# Shaping a nanobody against a sulfite reductase subunit

Our target is the gamma subunit of a dissimilatory-type sulfite reductase from Candidatus Aminicenantes bacterium ADurb.Bin147. The site spans helices and neighbouring loops, where aromatic side chains lie among threonines and charged residues.

Here is the target: MPLKTYGNTTVDVDAEGYLTDFSQWTRTVAEAIAAEEGFAALGPAHWKVIEFMQKEYKENGQVPSIRRLNKSGVASTKELYELFPGGPAKKAARIAGLKKPEGCV

And here is our starting binder, a nanobody of 113 residues: QVQLVESGGGLVQPGRSLRLSCAASGYTLGDHMTAWYRQAPGKQRELVASISLFDITDYADSVKGRFTISRDNGKNTVYLQMNSLKPEDTAVYYCNVFAEDYWGQGTQVTVSS

Folding the sequences together gives this model.
């Protein structure tokens, strides 16, 4: 299991860079992952998606798909691609400290 | 209809403590990340502390070990316990809900001998 160091924090990630355990997640780790993905900063719209995904995972044990996120009203599909270019469900899940989403988009 | 009200600020001597409160109405704080920011005159607003919907906390390096953010969901209130206050902590303190970009009016904290 590869280790990643973000500032003074070392976390355990899988081969694709997802945290192996949610207990490792902090706001600082999330911002470091976002920077690694090439994002300048996480704004309110990013955090809205991240919070929704974490809440859904805690309640249902499932990582929300793009379809679920769009249907919920948290962000449209277009907004999701603008916020998290190049794989919004995967990148948002990774930043949120969750498992890789089913269906891999 | 959504209202965030900060309170608990005041004038205190260095080394003393204050506890700030952020009470919400029309909005459930426990479902969202809430943060305390501060803004000193002539400076940009800076993040002081945050608490997630899972009670995961983060702090600015300048306040770590001195300030503690906490939440009481029964009172729909987020707190900032500020210990060992320094003149550099003088600022207007604001609470904010990150995902909604909603701000309270702020409460003044002045640390002066």
């Amino acid at each position: 299991m590869p280790l990643k160091t973000y500032g003074n924090t070392t976390v355990d990630v899988d081969a694709e860079g997802y945290l192996t355990d949610f207990s490792q997640w902090t706001r600082t780790v999330a911002e470091a992952i976002a920077a690694e993905e090439g994002f300048a900063a996480l704004g309110p719209a990013h955090w809205k998606v991240i919070e929704f995904m974490q809440k859904e995972y805690k309640e249902n044990g499932q990582v929300p798909s793009i379809r679920r996120l769009n249907k919920s009203g948290v962000a449209s599909t277009k907004e999701l691609y603008e916020l998290f270019p190049g794989g919004p469900a995967k990148k948002a899940a990774r930043i949120a400290g969750l498992k890789k989403p089913e269906g891999c988009v | 209809q959504v209202q965030l009200v900060e309170s608990g600020g005041g004038l205190v001597q260095p080394g003393r403590s204050l506890r700030l409160s952020c009470a919400a109405s029309g909005y459930t704080l426990g479902d969202h990340m809430t943060a305390w920011y501060r803004q000193a005159p002539g400076k940009q607003r800076e993040l002081v502390a945050s608490i997630s919907l899972f009670d995961i906390t983060d702090y600015a390096d300048s306040v770590k070990g001195r300030f503690t953010i906490s939440r009481d969901n029964g009172k729909n209130t987020v707190y900032l316990q500020m210990n060992s206050l320094k003149p550099e902590d003088t600022a207007v303190y604001y609470c904010n809900v990150f995902a909604e970009d909603y701000w309270g009016q702020g409460t003044q904290v002045t640390v002066s001998s």

We number each chain sequentially, without an antibody numbering scheme. All structures and effects on binding are computed, and none has been checked by experiment. Each variant is made from, and compared with, the best design so far, which we call the baseline.

## CDR1 and CDR2 around the target's Trp25 and Arg27

We begin in CDR1 with M33W. The binder's Met33 rests against the target's Trp25 and Arg27, while its backbone hydrogen-bonds to Glu51. This variant scores far below the baseline. Tryptophan keeps those contacts and adds packing against Trp47 and Glu51, but the binder's framework Leu47 loses touch with Arg27. The large ring probably crowds this part of the interface.

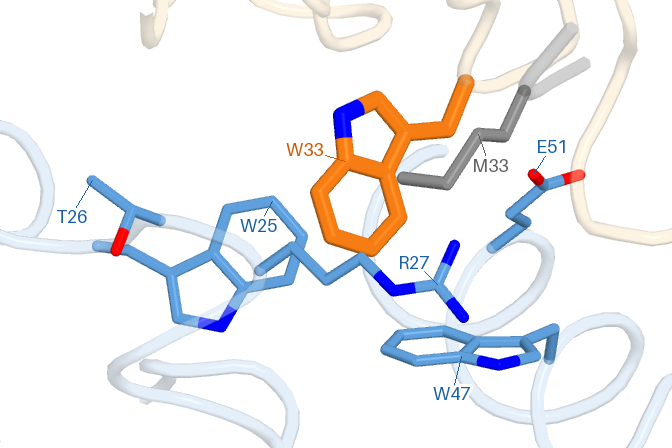
M33W, with the old side chain in gray, the new in orange, and target residues Trp25, Arg27, Trp47 and Glu51 in blue. Here and below, any dashes link polar atoms that lie close in one sampled model; the text counts only contacts that most of the models share.

In CDR2, D58G removes an aspartate that lies against the target's Thr26 and hydrogen-bonds to Thr28. The mutation is predicted to weaken binding. Glycine only grazes Thr26, and new contacts elsewhere, including a hydrogen bond from the binder's Tyr37 to Arg27, apparently cannot replace the bond to Thr28.

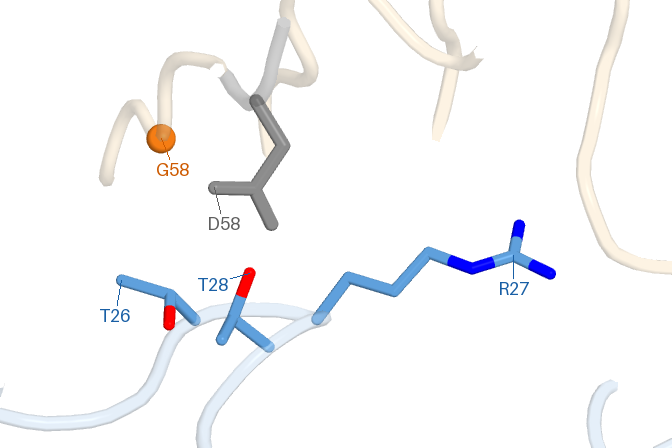
D58G beside the target's Thr26, Arg27 and Thr28.

D58R gives that same neighbour of Thr26 and Thr28 a long, positive side chain. The modelled interface deteriorates sharply. The binder cannot be placed reliably, so we have no contacts to read, though repulsion from the target's Arg27 is a reasonable guess.

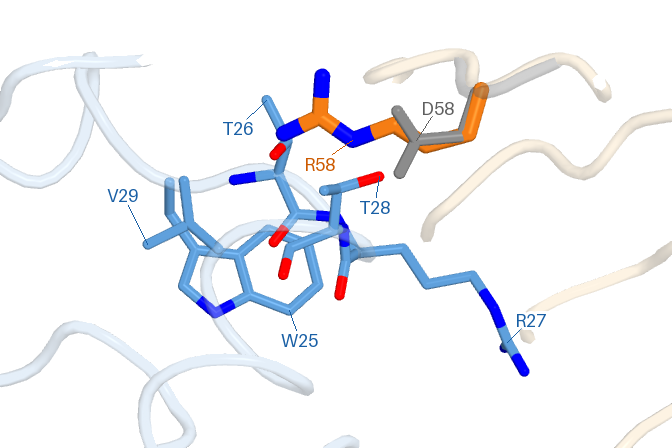
D58R laid onto the baseline's pose, with target residues Trp25 through Val29.

Next comes H32Y/I56W. In CDR1, His32 hydrogen-bonds to the target's Glu51, and in CDR2, Ile56 leans on the target's Phe22. Together the mutations are predicted to weaken binding greatly. No dependable arrangement of the complex emerges. Either larger ring might be hard to accommodate, and we cannot separate their effects.

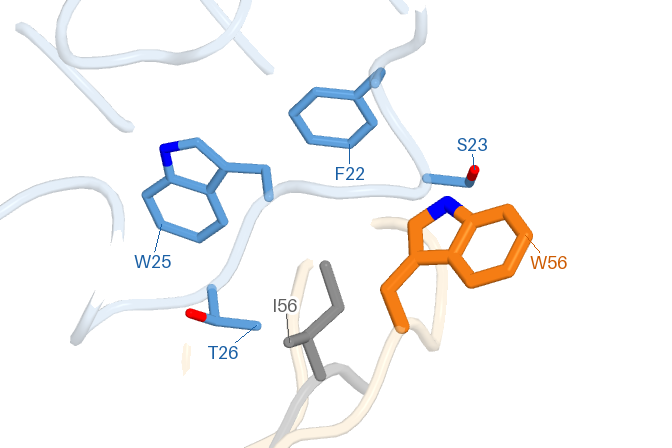
I56W with the target's Phe22, Ser23, Trp25 and Thr26.

With M33R, we put a charge in place of the methionine lying against the target's Trp25 and Arg27. The result scores far below the baseline, and its position on the target is uncertain. A long, positive side chain plausibly suits neither the available space nor the charge of Arg27.

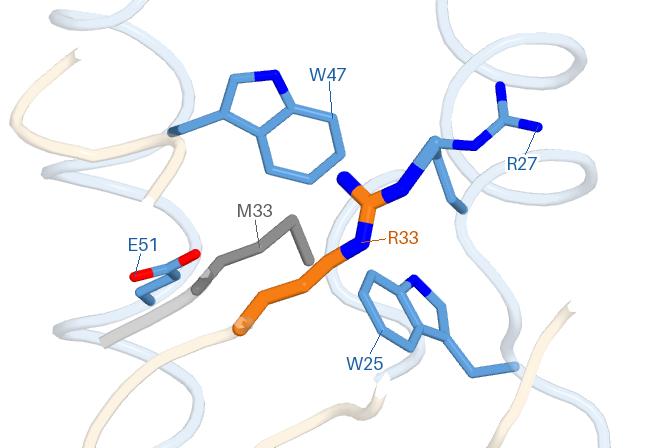
M33R among the target's Trp25, Arg27, Trp47 and Glu51.

S50G/S52I changes CDR2 serines that make only glancing contact, Ser50 with the target's Arg27 and Ser52 with its Trp25. Here the modelled interface deteriorates. Ile52 does settle against Trp25, but Gly50 has no stable partner. Although some contacts form elsewhere, the binder's Leu47 leaves Arg27 and its Phe54 leaves Gln54. The rearrangement may cost more than it gains, through either mutation or both.

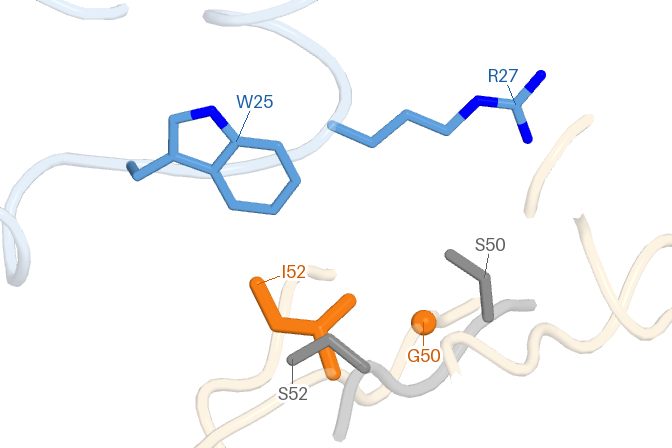
S50G/S52I near the target's Trp25 and Arg27.

S52N alone replaces the serine that brushes the target's Trp25 with a somewhat larger polar residue. It is predicted to strengthen binding, and it enters the baseline. Asn52 itself only skims Trp25 and Gln54. However, the target's Arg27 gains a hydrogen bond from the binder's Ser50 and a salt bridge from Asp58, so the benefit may come through the positioning of nearby residues.

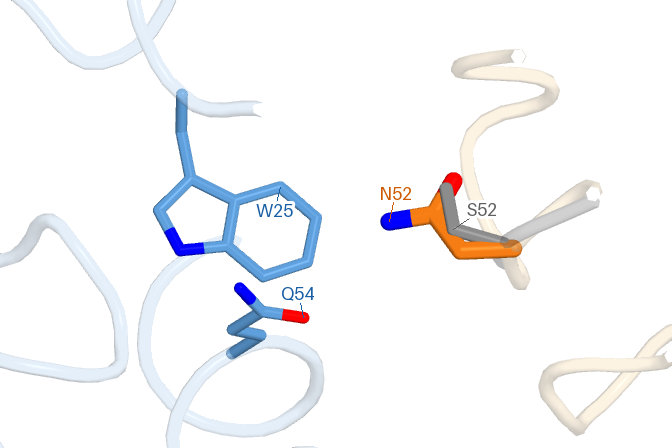
S52N with the target's Trp25 and Gln54.

M33G removes the methionine side chain, which in this baseline touches the target's Trp25, Arg27 and Trp47. The modelled interface improves, and we carry Gly33 forward. The backbone hydrogen bond to Glu51 survives, since it needs no side chain. Arg27 trades its bonds with the binder's Ser50 and Asp58 for one with framework Tyr37, and the binder's Asp31 exchanges its salt bridge to Lys55 for a backbone hydrogen bond. Given the tryptophan and arginine results, relief of crowding seems a likely explanation.

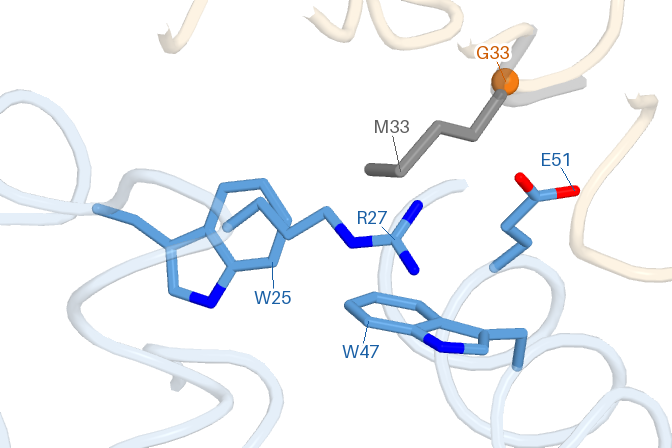
M33G facing the target's Trp25, Arg27, Trp47 and Glu51.

## CDR3 and its neighbours along the target's Trp47 helix

In CDR3, E100D shortens the glutamate that forms a salt bridge with the target's Lys48. Predicted binding is essentially unchanged, so the baseline keeps Glu100. Aspartate makes the same bridge, which suggests that the flexible lysine can meet an acid of either length.

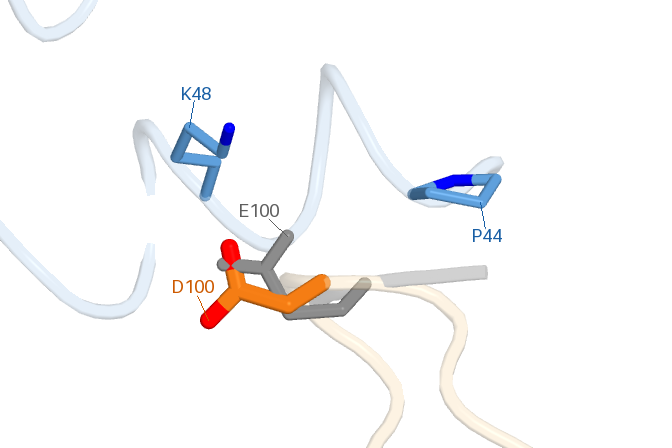
E100D beside the target's Pro44 and Lys48.

Now consider H32Y/F98A. The binder's His32 hydrogen-bonds to Glu51, while Phe98, in CDR3, lies against the target's Arg27 and Trp47. This pair scores far below the baseline. Tyr32 touches Glu51 and Lys55 without that hydrogen bond, and Ala98 reaches only Trp47. Losing either the polar bond or the aromatic cover over Arg27 could be responsible.

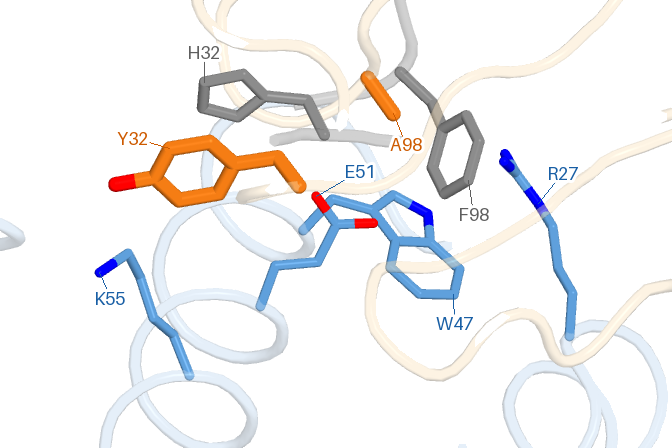
H32Y/F98A with the target's Arg27, Trp47, Glu51 and Lys55.

G33M/F98Y restores methionine where glycine offers only a backbone bond to the target's Glu51, and adds a hydroxyl to the ring against Arg27 and Trp47. The modelled interface deteriorates severely. Yet Met33 regains its packing, and Tyr98 keeps the ring's contacts while hydrogen-bonding to Arg27. Elsewhere, the binder's Asp31 and Asp58 lose hydrogen bonds to Lys55 and Thr26, respectively. Added bulk may displace these neighbours, but we cannot judge tyrosine on its own.

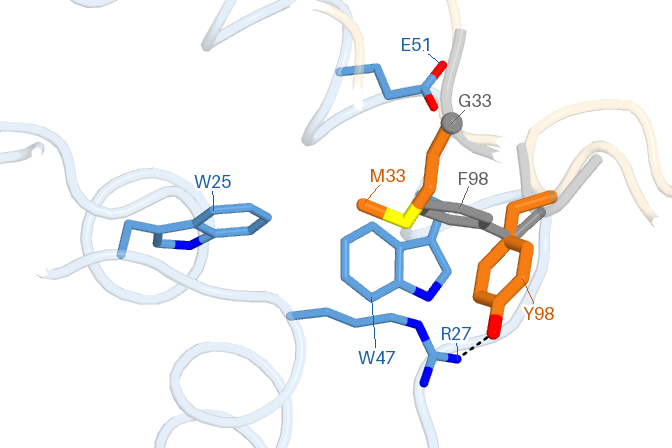
G33M/F98Y among the target's Trp25, Arg27, Trp47 and Glu51.

L53E/D58N alters charge at separate points in CDR2. Leu53 rests on the target's Lys55, while Asp58 now hydrogen-bonds to Thr26, Thr28 and the backbone of Arg27 and Thr28. The combination is predicted to weaken binding substantially, and it yields no trustworthy placement of the binder. Neutral asparagine may serve that network poorly, although the glutamate could also be at fault.

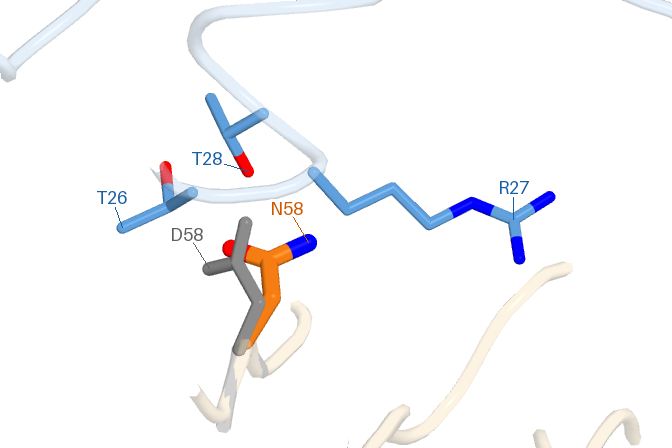
D58N laid onto the baseline's pose, beside the target's Thr26, Arg27 and Thr28.

Back in CDR3, A99M lengthens a small residue tucked against the target's Trp47 and Lys48. It scores below the baseline. Methionine keeps the same partners, but the binder loses Glu100's salt bridge to Lys48, Tyr37's hydrogen bond to Arg27 and Asp31's backbone bond to Lys55. Such scattered losses suggest that the longer side chain nudges the binder out of position.

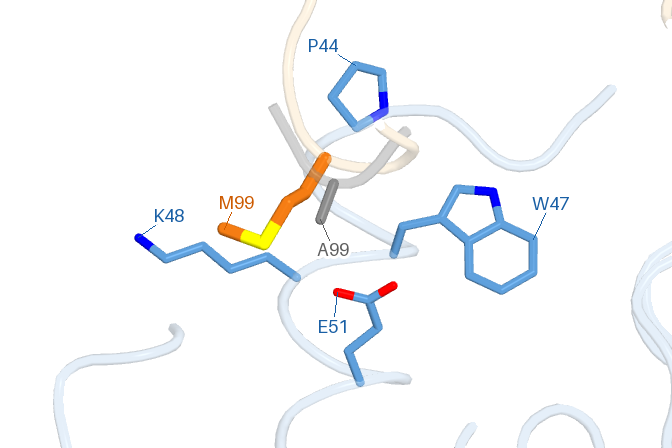
A99M with the target's Pro44, Trp47, Lys48 and Glu51.

F98W/E100G enlarges the ring against the target's Arg27 and Trp47 and removes the acid paired with Lys48. The variant scores about level with the baseline, and neither mutation is kept. Trp98 retains the ring's partners, while Gly100 makes no lasting contact. The salt bridge looks dispensable, unless the mutations offset one another.

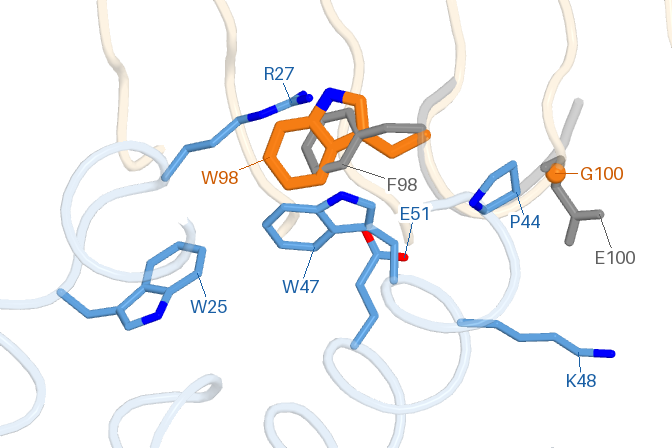
F98W/E100G with target residues including Arg27, Trp47 and Lys48.

In L53Y/A99T, we change the CDR2 leucine on the target's Lys55 and the CDR3 alanine on Trp47 and Lys48. The pair is predicted to strengthen binding, and both mutations join the baseline. Each new residue keeps its predecessor's partners, the binder's Phe54 gains contact with Lys55, and Glu100 loses its salt bridge. A closer fit along the helix may explain the gain, but we cannot credit either mutation alone.

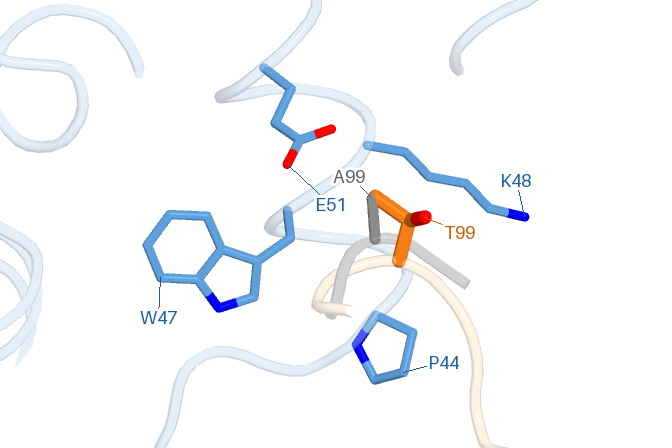
A99T beside the target's Pro44, Trp47, Lys48 and Glu51.

## CDR2 at the target's Thr26 and Thr28

D58S puts a short hydroxyl side chain in place of the aspartate bonded to the target's Thr26, Thr28 and nearby backbone. The modelled interface deteriorates, so Asp58 stays. Serine holds only a hydrogen bond to Thr28. As the other replacements here also suggest, the site seems to favor a carboxylate, which can accept hydrogen bonds from hydroxyls and backbone amides at once.

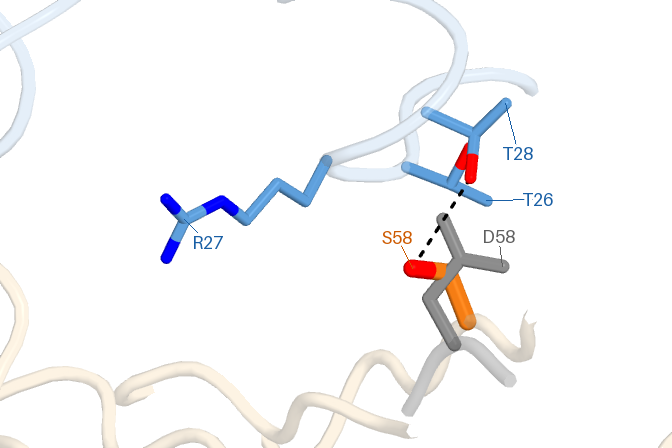
D58S with the target's Thr26, Arg27 and Thr28.

## The whole interface

The best design carries M33G/S52N/L53Y/A99T. It scores far above the starting nanobody, and its interface is predicted with confidence.

Here is its sequence: QVQLVESGGGLVQPGRSLRLSCAASGYTLGDHGTAWYRQAPGKQRELVASINYFDITDYADSVKGRFTISRDNGKNTVYLQMNSLKPEDTAVYYCNVFTEDYWGQGTQVTVSS

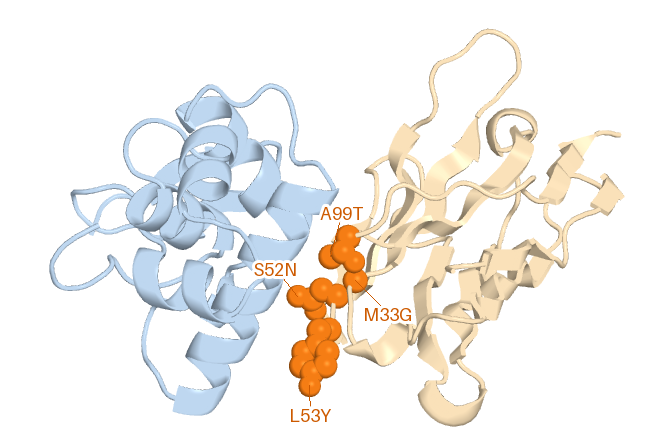
The final complex, with the target in pale blue, the binder in pale orange and side chains that differ from the start as orange spheres.

So what does this target want from a binder? The predictions favor aspartate at binder position 58, hydrogen-bonded to the target's stretch from Thr26 to Thr28. They favor glycine at 33, whose backbone joins His32 in bonding to the target's Glu51, and asparagine at 52 beside the target's Trp25.

Around those positions, the favored design supplies packing. The binder's Phe54 and Ile56 cover Phe22, and an aromatic ring at 98 meets Arg27 and Trp47, with framework Tyr37 and Leu47 also holding Arg27. Tyrosine at 53 and threonine at 99 are favored as a pair along the target's helix, while a salt bridge from position 100 appears optional.

The predictions argue against bulk or positive charge at 33, replacing the aspartate at 58, and a long side chain at 99. Tyrosine at 32 is suspect too, though we see it only alongside other mutations. On this surface, a side chain that adds contacts of its own can still weaken predicted binding, so we should always check what its neighbours lose.